The target was a DUF2794 domain-containing protein from Alphaproteobacteria. Its site comprised a helix bearing hydrophobic and charged side chains, an adjacent strand with exposed backbone groups, and their surroundings.

Target sequence: MLSGGGGGQAGGPGGTIVAFPSRQPDQVGFSREELSRILDTYGRMVSAGQWRDYAMDFTRDFASFAAFKRTAERPQARIEKRPSLRSRQGMWTLYGEHGQVLKRGHDLAGVLAPIERRLVKVVTG

Starting minibinder, 67 residues: GKTYTLDLRKQLDRIIFRAFFRNQLAVFIPYPDDPNRYEMTPVGDAGDLTAEEIFEIFYEKFGKVFQ

Modelled complex:
């Protein structure tokens, strides 16, 4: 395998190189408890046949977890953590499949409630 | 860091591969004699969790789901 073929960093400027390969320092992520809770809900939806795939994104402004009924389709739900909203409507937002806000709040469990209600209504056959 | 073997014929391994590749949370080295197999080394972090910690949480939770 050629080391230069696929593993290179995206376009750095020329000139003097800052020598260490590190991630951007201000990236928003989930805590262990937060990720565990999201994955618990995701796993139950998968077991109920509702979701099949997921994607995560971590940026300077937010972390998100998107769930998909089928790979490469529009997400059925997206859970977003934006710390900048903590002092306003709350840092958690749940988006539906059409990009609409289904719930926003300060508490992850509360924002997951619409998904949990859908799960309760699912009939497994 | 610790290194893992992924086999993309397995659903859990595909799920891990996509998430970690997309978010640059691992270095992947393909096996020269098997295009479905990769050596994966988790690297970096996302907020307060290291890539290794994220992998452990995924494996713990998804191992229950995909058994």
């Amino acid at each position: 395998m050629l080391s230069g073929g696929g593993g290179g960093q995206a376009g750095g400027p020329g000139g003097t190189i800052v020598a260490f390969p590190s991630r951007q320092p201000d990236q928003v992520g989930f805590s262990r408890e937060e990720l565990s809770r999201i994955l618990d809900t995701y796993g139950r939806m998968v077991s109920a046949g509702q979701w099949r795939d997921y994607a995560m994104d971590f940026t300077r402004d937010f972390a998100s977890f998107a769930a998909f009924k089928r790979t490469a389709e529009r997400p059925q739900a997206r859970i977003e953590k934006r710390p900048s909203l903590r002092s306003r409507q709350g840092m958690w937002t749940l988006y539906g499949e059409h990009g609409q806000v289904l719930k926003r709040g300060h508490d992850l469990a509360g924002v997951l409630a619409p998904i949990e209600r859908r799960l309760v209504k699912v009939v497994t056959g | 860091g610790k290194t893992y073997t992924l086999d993309l014929r397995k659903q859990l391994d595909r799920i891990i591969f996509r998430a970690f590749f997309r978010n640059q949370l691992a270095v992947f080295i393909p096996y020269p004699d098997d295009p479905n197999r990769y050596e994966m080394t988790p690297v970096g972090d996302a907020g307060d969790l290291t890539a290794e910690e994220i992998f452990e949480i995924f494996y713990e939770k998804f191992g229950k789901v995909f058994q």

All structures and binding outcomes described here were computed, not measured.

In the starting model, binder helix 1 lay along target residues D53 to F58, while helix 2 covered target L35, L39, Y42 and V46. Substitutions always refer to the binder, and each trial was built on and compared with the best design so far.

In trial 1, G47→N/E53→G was predicted to be deleterious and was discarded. Binder loop residue G47 had grazed target Q27 and G29, and E53 in helix 2 had formed a salt bridge with target R32. The variant could not be placed reliably. Glycine removes that charge and tends to destabilize helices, but neither substitution was tested alone.

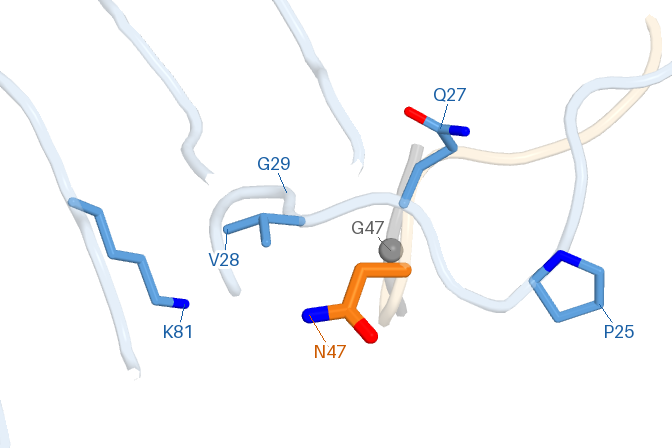
G47→N near target Q27, V28 and G29, with the old side chain gray, the new one orange and target residues blue. Throughout, dashed lines are the polar contacts of just the one model drawn; the description keeps to bonds found in a majority of the models.

Trial 2, P30→Y/D45→K, had a large positive predicted effect. Binder P30 in strand 2 had lacked a stable contact, whereas Y30 formed a backbone hydrogen bond with target T16 and rested against V18. Binder loop residue 45, formerly brushing target R23 and Q27, now brushed only Q27. The pose shifted, pairing the backbone of binder F28 with target V18 and A19 and bringing binder F21 against target A19. Replacing proline supplies a backbone NH, and lysine reverses the loop residue's charge, but their contributions were not separated. Both were carried forward.

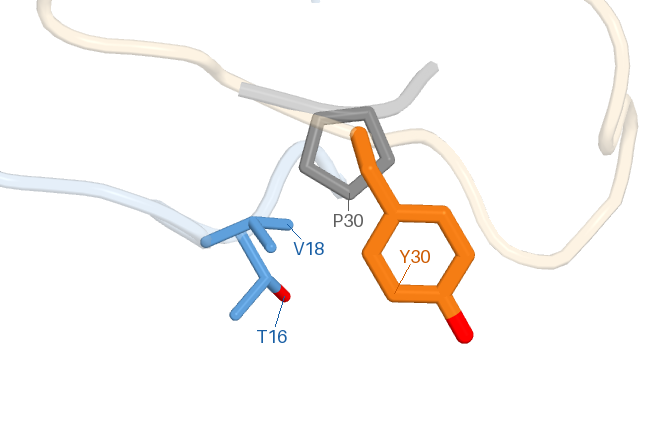
P30→Y with target T16 and V18, the old binder superposed on the new pose.

A19→N, in trial 3, was predicted to be beneficial. Alanine in helix 1 had simply leaned on target Y54. Asparagine kept that contact and hydrogen-bonded to the backbone of target Y54 and M56, suggesting that its amide suited the strand's exposed polar groups. Binder I15 lost its backbone hydrogen bond with target Y54, while binder Q11 gained a bond to the backbone of target R52. N19 was retained.

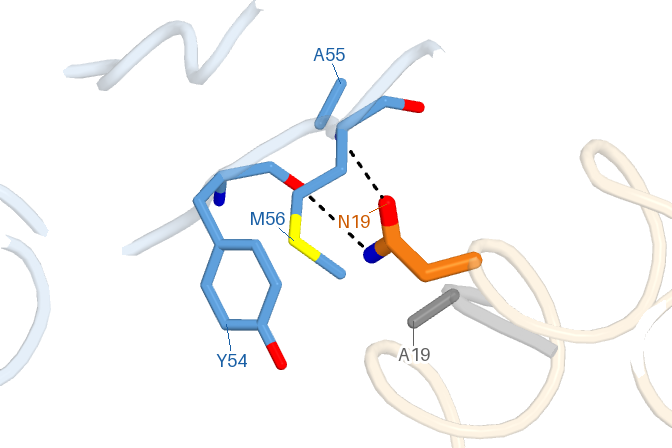
A19→N beside target Y54, A55 and M56.

Trial 4 introduced F28→L/I29→V, which was predicted to be neutral and was not kept. In strand 2, leucine preserved the backbone bonds to target V18 and A19, and valine touched target G11 and T16 as well as the original G15. Pairing through the main chain probably explained the tolerance.

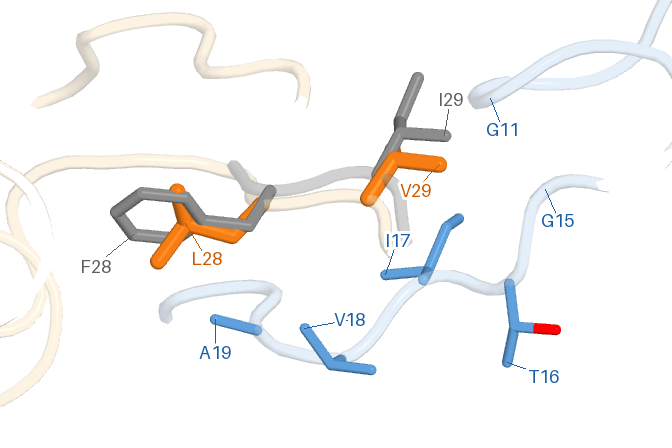
F28→L/I29→V with target G11, G15, T16, V18 and A19.

For F62→L in trial 5, the predicted effect was positive. Phenylalanine in helix 2 had contacted target L39, Y42 and G43, whereas leucine sat against Y42 and Y54. The smaller side chain may have fitted better where the target's helix and strand met. Binder V65 also reached target G43, and binder Q24 bonded to the backbone of target S22, although binder R18 and K61 each lost a hydrogen bond. L62 was carried forward.

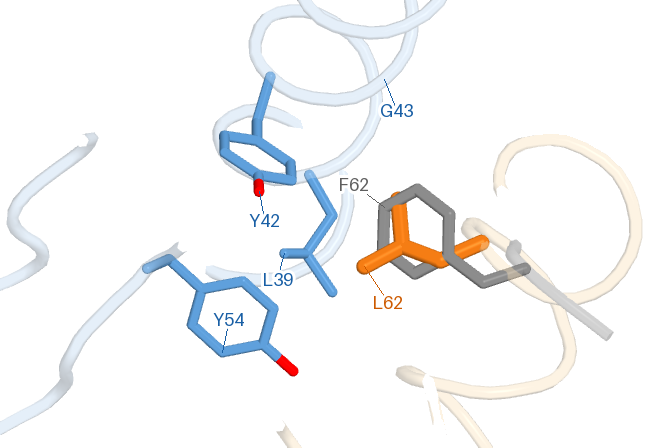
F62→L among target L39, Y42, G43 and Y54.

Trial 6, the reversion Y30→P, was predicted to be neutral. Proline gave up the backbone bond to target T16 and the contact with V18, and only skimmed G15. Those interactions thus appeared dispensable in this background, cautioning against crediting tyrosine alone for trial 2. Y30 stayed.

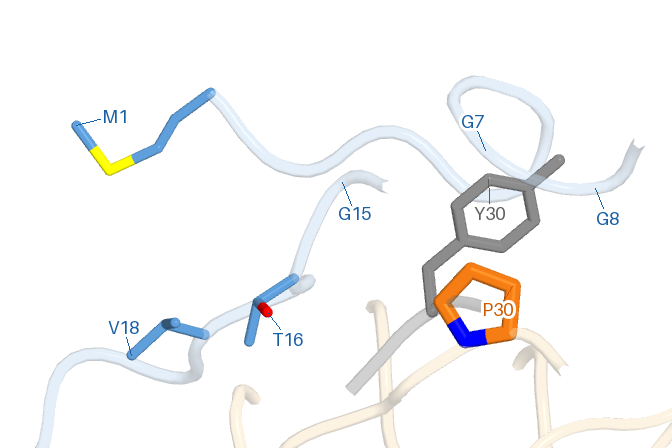
Y30→P near target G15, T16 and V18.

In trial 7, N19→F/Y30→G was predicted to be strongly deleterious and was rejected. No reliable pose remained for comparison. Phenylalanine cannot reproduce the hydrogen bonds from binder N19 to target Y54 and M56 and might crowd that strand, while glycine removes the side chain beside target V18. This trial alone could not apportion the loss.

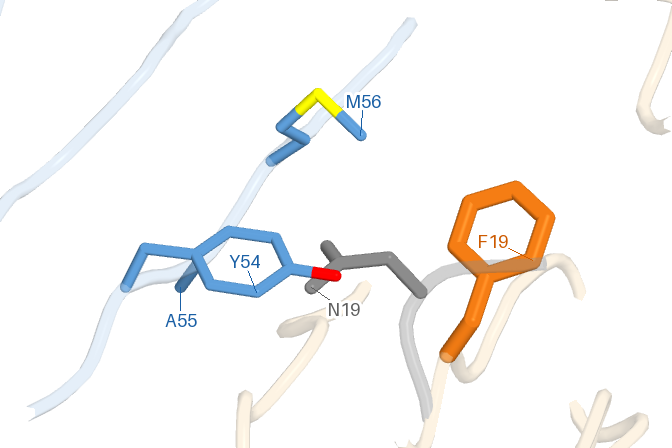
N19→F beside target Y54, A55 and M56.

The predicted effect of I15→V in trial 8 was negative. Isoleucine in helix 1 had touched both target D53 and Y54, but valine reached only Y54. The shorter side chain probably covered the strand less well, and a new contact between binder V27 and target I17 did not compensate. I15 was kept.

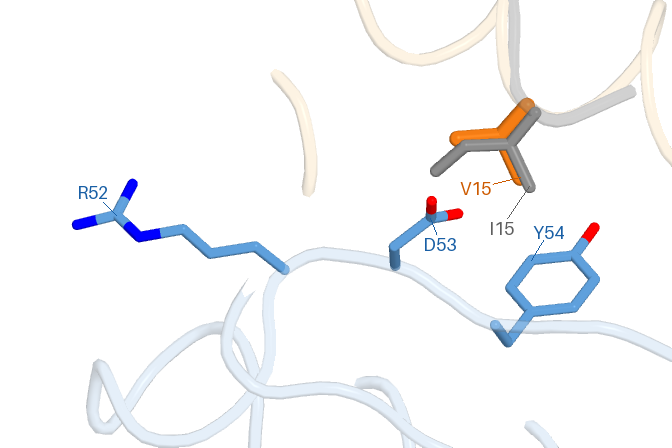
I15→V with target R52, D53 and Y54.

Trial 9, Y31→S/V65→N, had a large negative predicted effect and was set aside. In strand 2, serine lost the tyrosine's contacts with target G14 and G15. In helix 2, valine had lain against target G43 and V46; asparagine lost V46 but hydrogen-bonded to target S47 and the G43 backbone. The new polar bonds apparently could not offset the lost packing, although either substitution might have dominated.

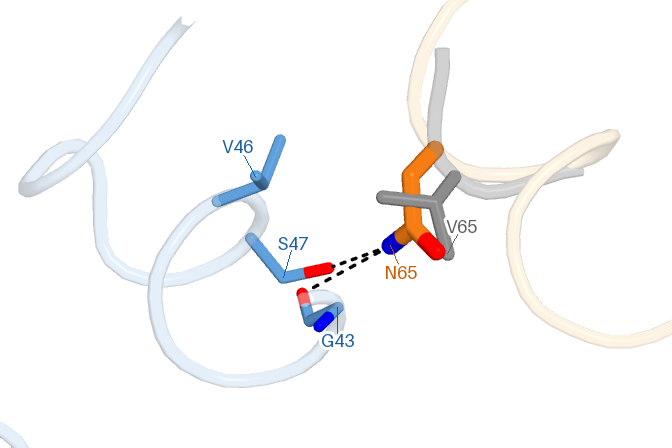
V65→N with target G43, V46 and S47.

R22→M in trial 10 was predicted to be neutral and was not adopted. Arginine in helix 1 had formed a salt bridge with target D57 and a hydrogen bond to the M56 backbone, while methionine made no lasting contact. A new bond from binder R18 to the backbone of target Y54 may have compensated.

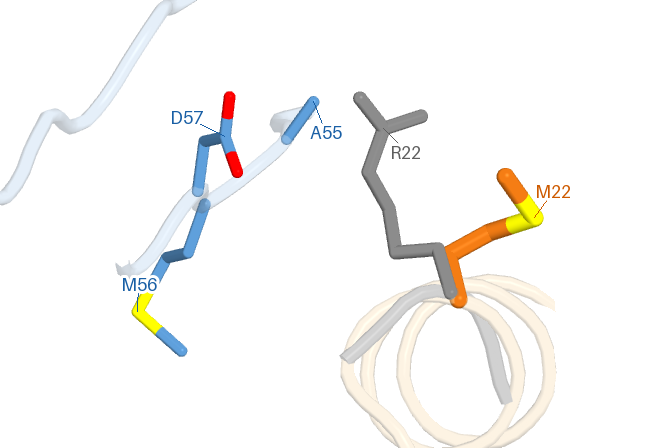
R22→M near target A55, M56 and D57.

Trial 11, F17→M, left predicted binding essentially unchanged. Neither side chain at this helix 1 position engaged the target consistently, which probably accounted for the result. F17 remained.

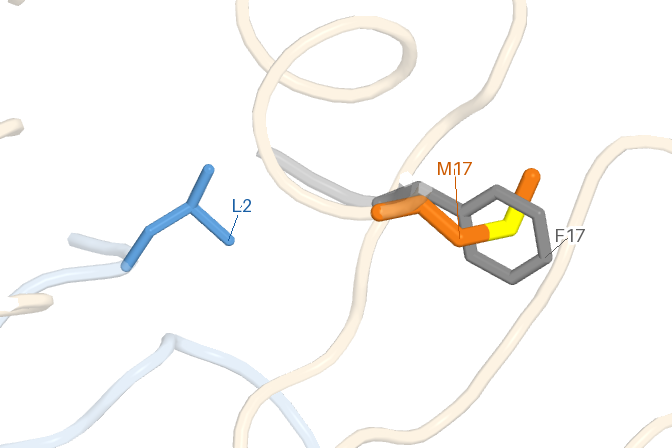
F17→M with target L2.

In trial 12, N23→D was predicted to be strongly deleterious. Asparagine in helix 1 had hydrogen-bonded to the backbone of target M56 and F58. Aspartate still touched target F58 but lost both bonds and placed a negative charge near target D57. Binder Q24, L25 and F28 also lost contacts. Since the two side chains are similar in size, the missing hydrogen-bond donor and charge repulsion were the likely causes. N23 was kept.

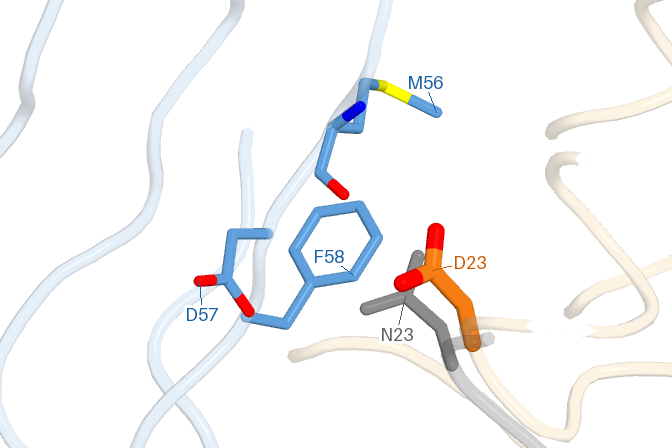
N23→D beside target M56, D57 and F58.

Trial 13 tested L49→A, with a neutral predicted effect. The loop leucine had rested on target S31 and R32, whereas alanine only grazed F30 and R32. Gains and losses elsewhere, including a new hydrogen bond from binder K61 to target S36, may have balanced out. L49 stayed.

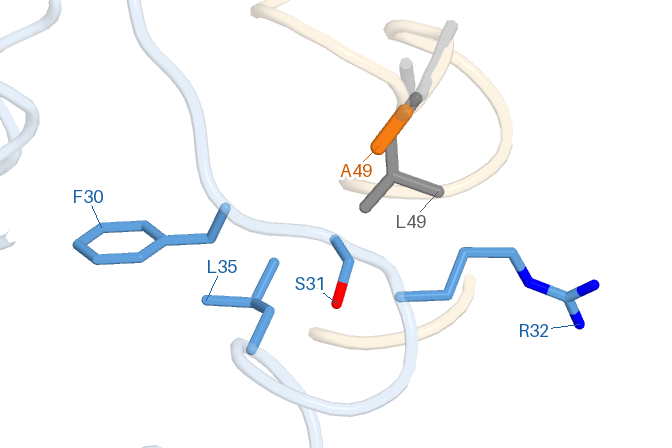
L49→A near target F30, S31, R32 and L35.

R22→D/Y30→A, in trial 14, was predicted to be neutral and was not retained. Aspartate lost the arginine's contacts with target M56 and D57, while binder R18 again bonded to the backbone of target Y54. Alanine preserved both the backbone bond to target T16 and the contact with V18, so neither seemed to need an aromatic ring.

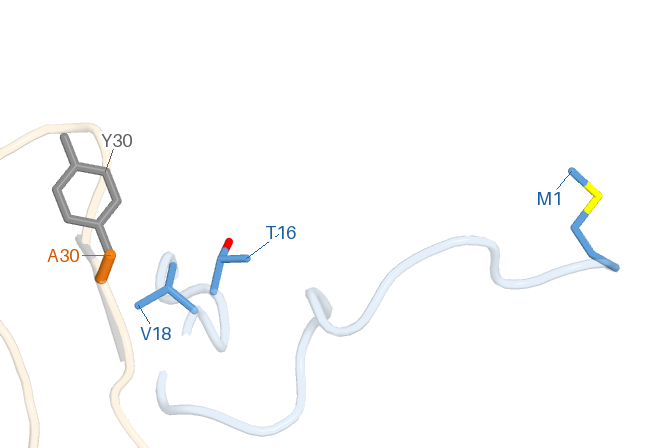
Y30→A with target T16 and V18.

In trial 15, R22→N had no appreciable predicted effect and was not kept. Asparagine likewise let go of target M56 and D57, and the same bond from binder R18 appeared. Together, the replacements at position 22 suggested that its salt bridge offered little net advantage.

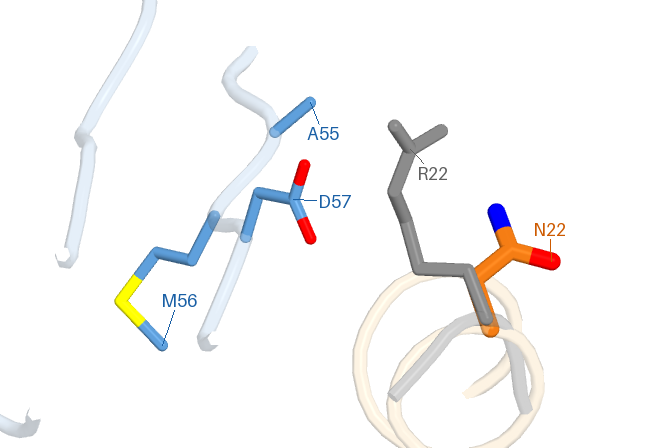
R22→N near target A55, M56 and D57.

Trial 16, F21→I, was predicted to be neutral. The ring in helix 1 had touched target A19, whereas isoleucine found no steady partner, implying that this contact contributed little. F21 remained.

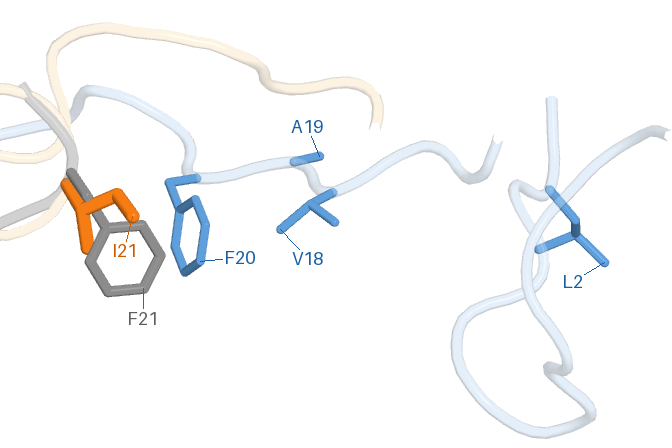
F21→I near target V18, A19 and F20.

For Y30→G in trial 17, the predicted effect was neutral, and Y30 stayed. Glycine lost the contact with target V18 but maintained the backbone bond to T16. Its tolerance here pointed to N19→F as the likely source of the loss in trial 7.

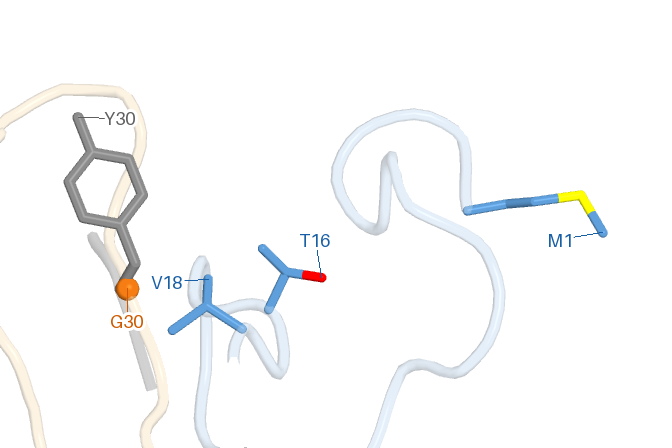
Y30→G with target T16 and V18.

L49→T in trial 18 was predicted to be neutral and was not adopted. Threonine exchanged the leucine's packing against target S31 and R32 for a hydrogen bond to the backbone of target F30, while binder I57 and K61 gained contacts with target S36. The exchange appeared roughly even.

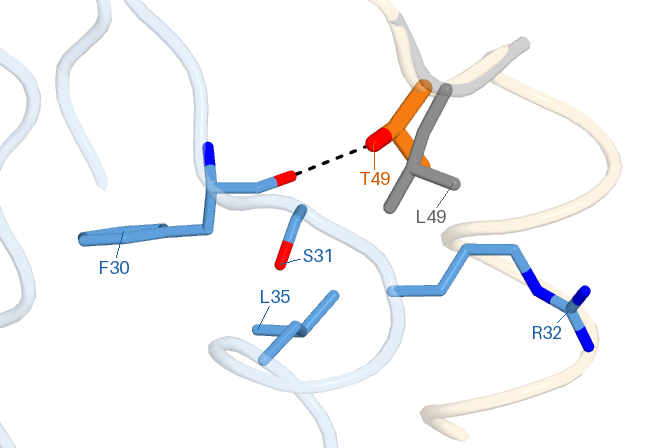
L49→T near target F30, S31, R32 and L35.

The best design overall came from trial 5. It carried A19→N/P30→Y/D45→K/F62→L, had a confidently modelled interface, and was predicted to bind far better than the start.

Final sequence: GKTYTLDLRKQLDRIIFRNFFRNQLAVFIYYPDDPNRYEMTPVGKAGDLTAEEIFEIFYEKLGKVFQ

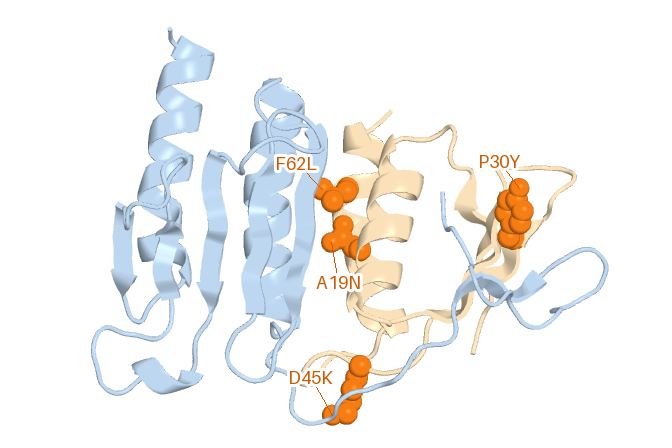
The whole final complex, with the target pale blue, the binder pale orange and side chains that differ from the start as orange spheres.

Against this target, the predictions favored asparagines at binder positions 19 and 23, whose neutral amides bonded to the target backbone from Y54 to F58, with isoleucine preferred to valine at binder position 15. They also favored a hydrophobic face on helix 2, with leucine preferred to phenylalanine at 62; binder I54, I57, F58 and F66 shared that face but were never varied. Binder strand 2 paired with target T16 and V18 through its backbone and accepted different side chains at 28 to 30. Binder positions 17, 21, 22 and 49 also tolerated the replacements tried.

The predictions argued against aspartate at binder position 23 and, by inference, a bulky aromatic at 19. They also favored keeping binder G47 and the salt-bridging E53, and the packing side chains Y31 and V65, although these were tested only in pairs.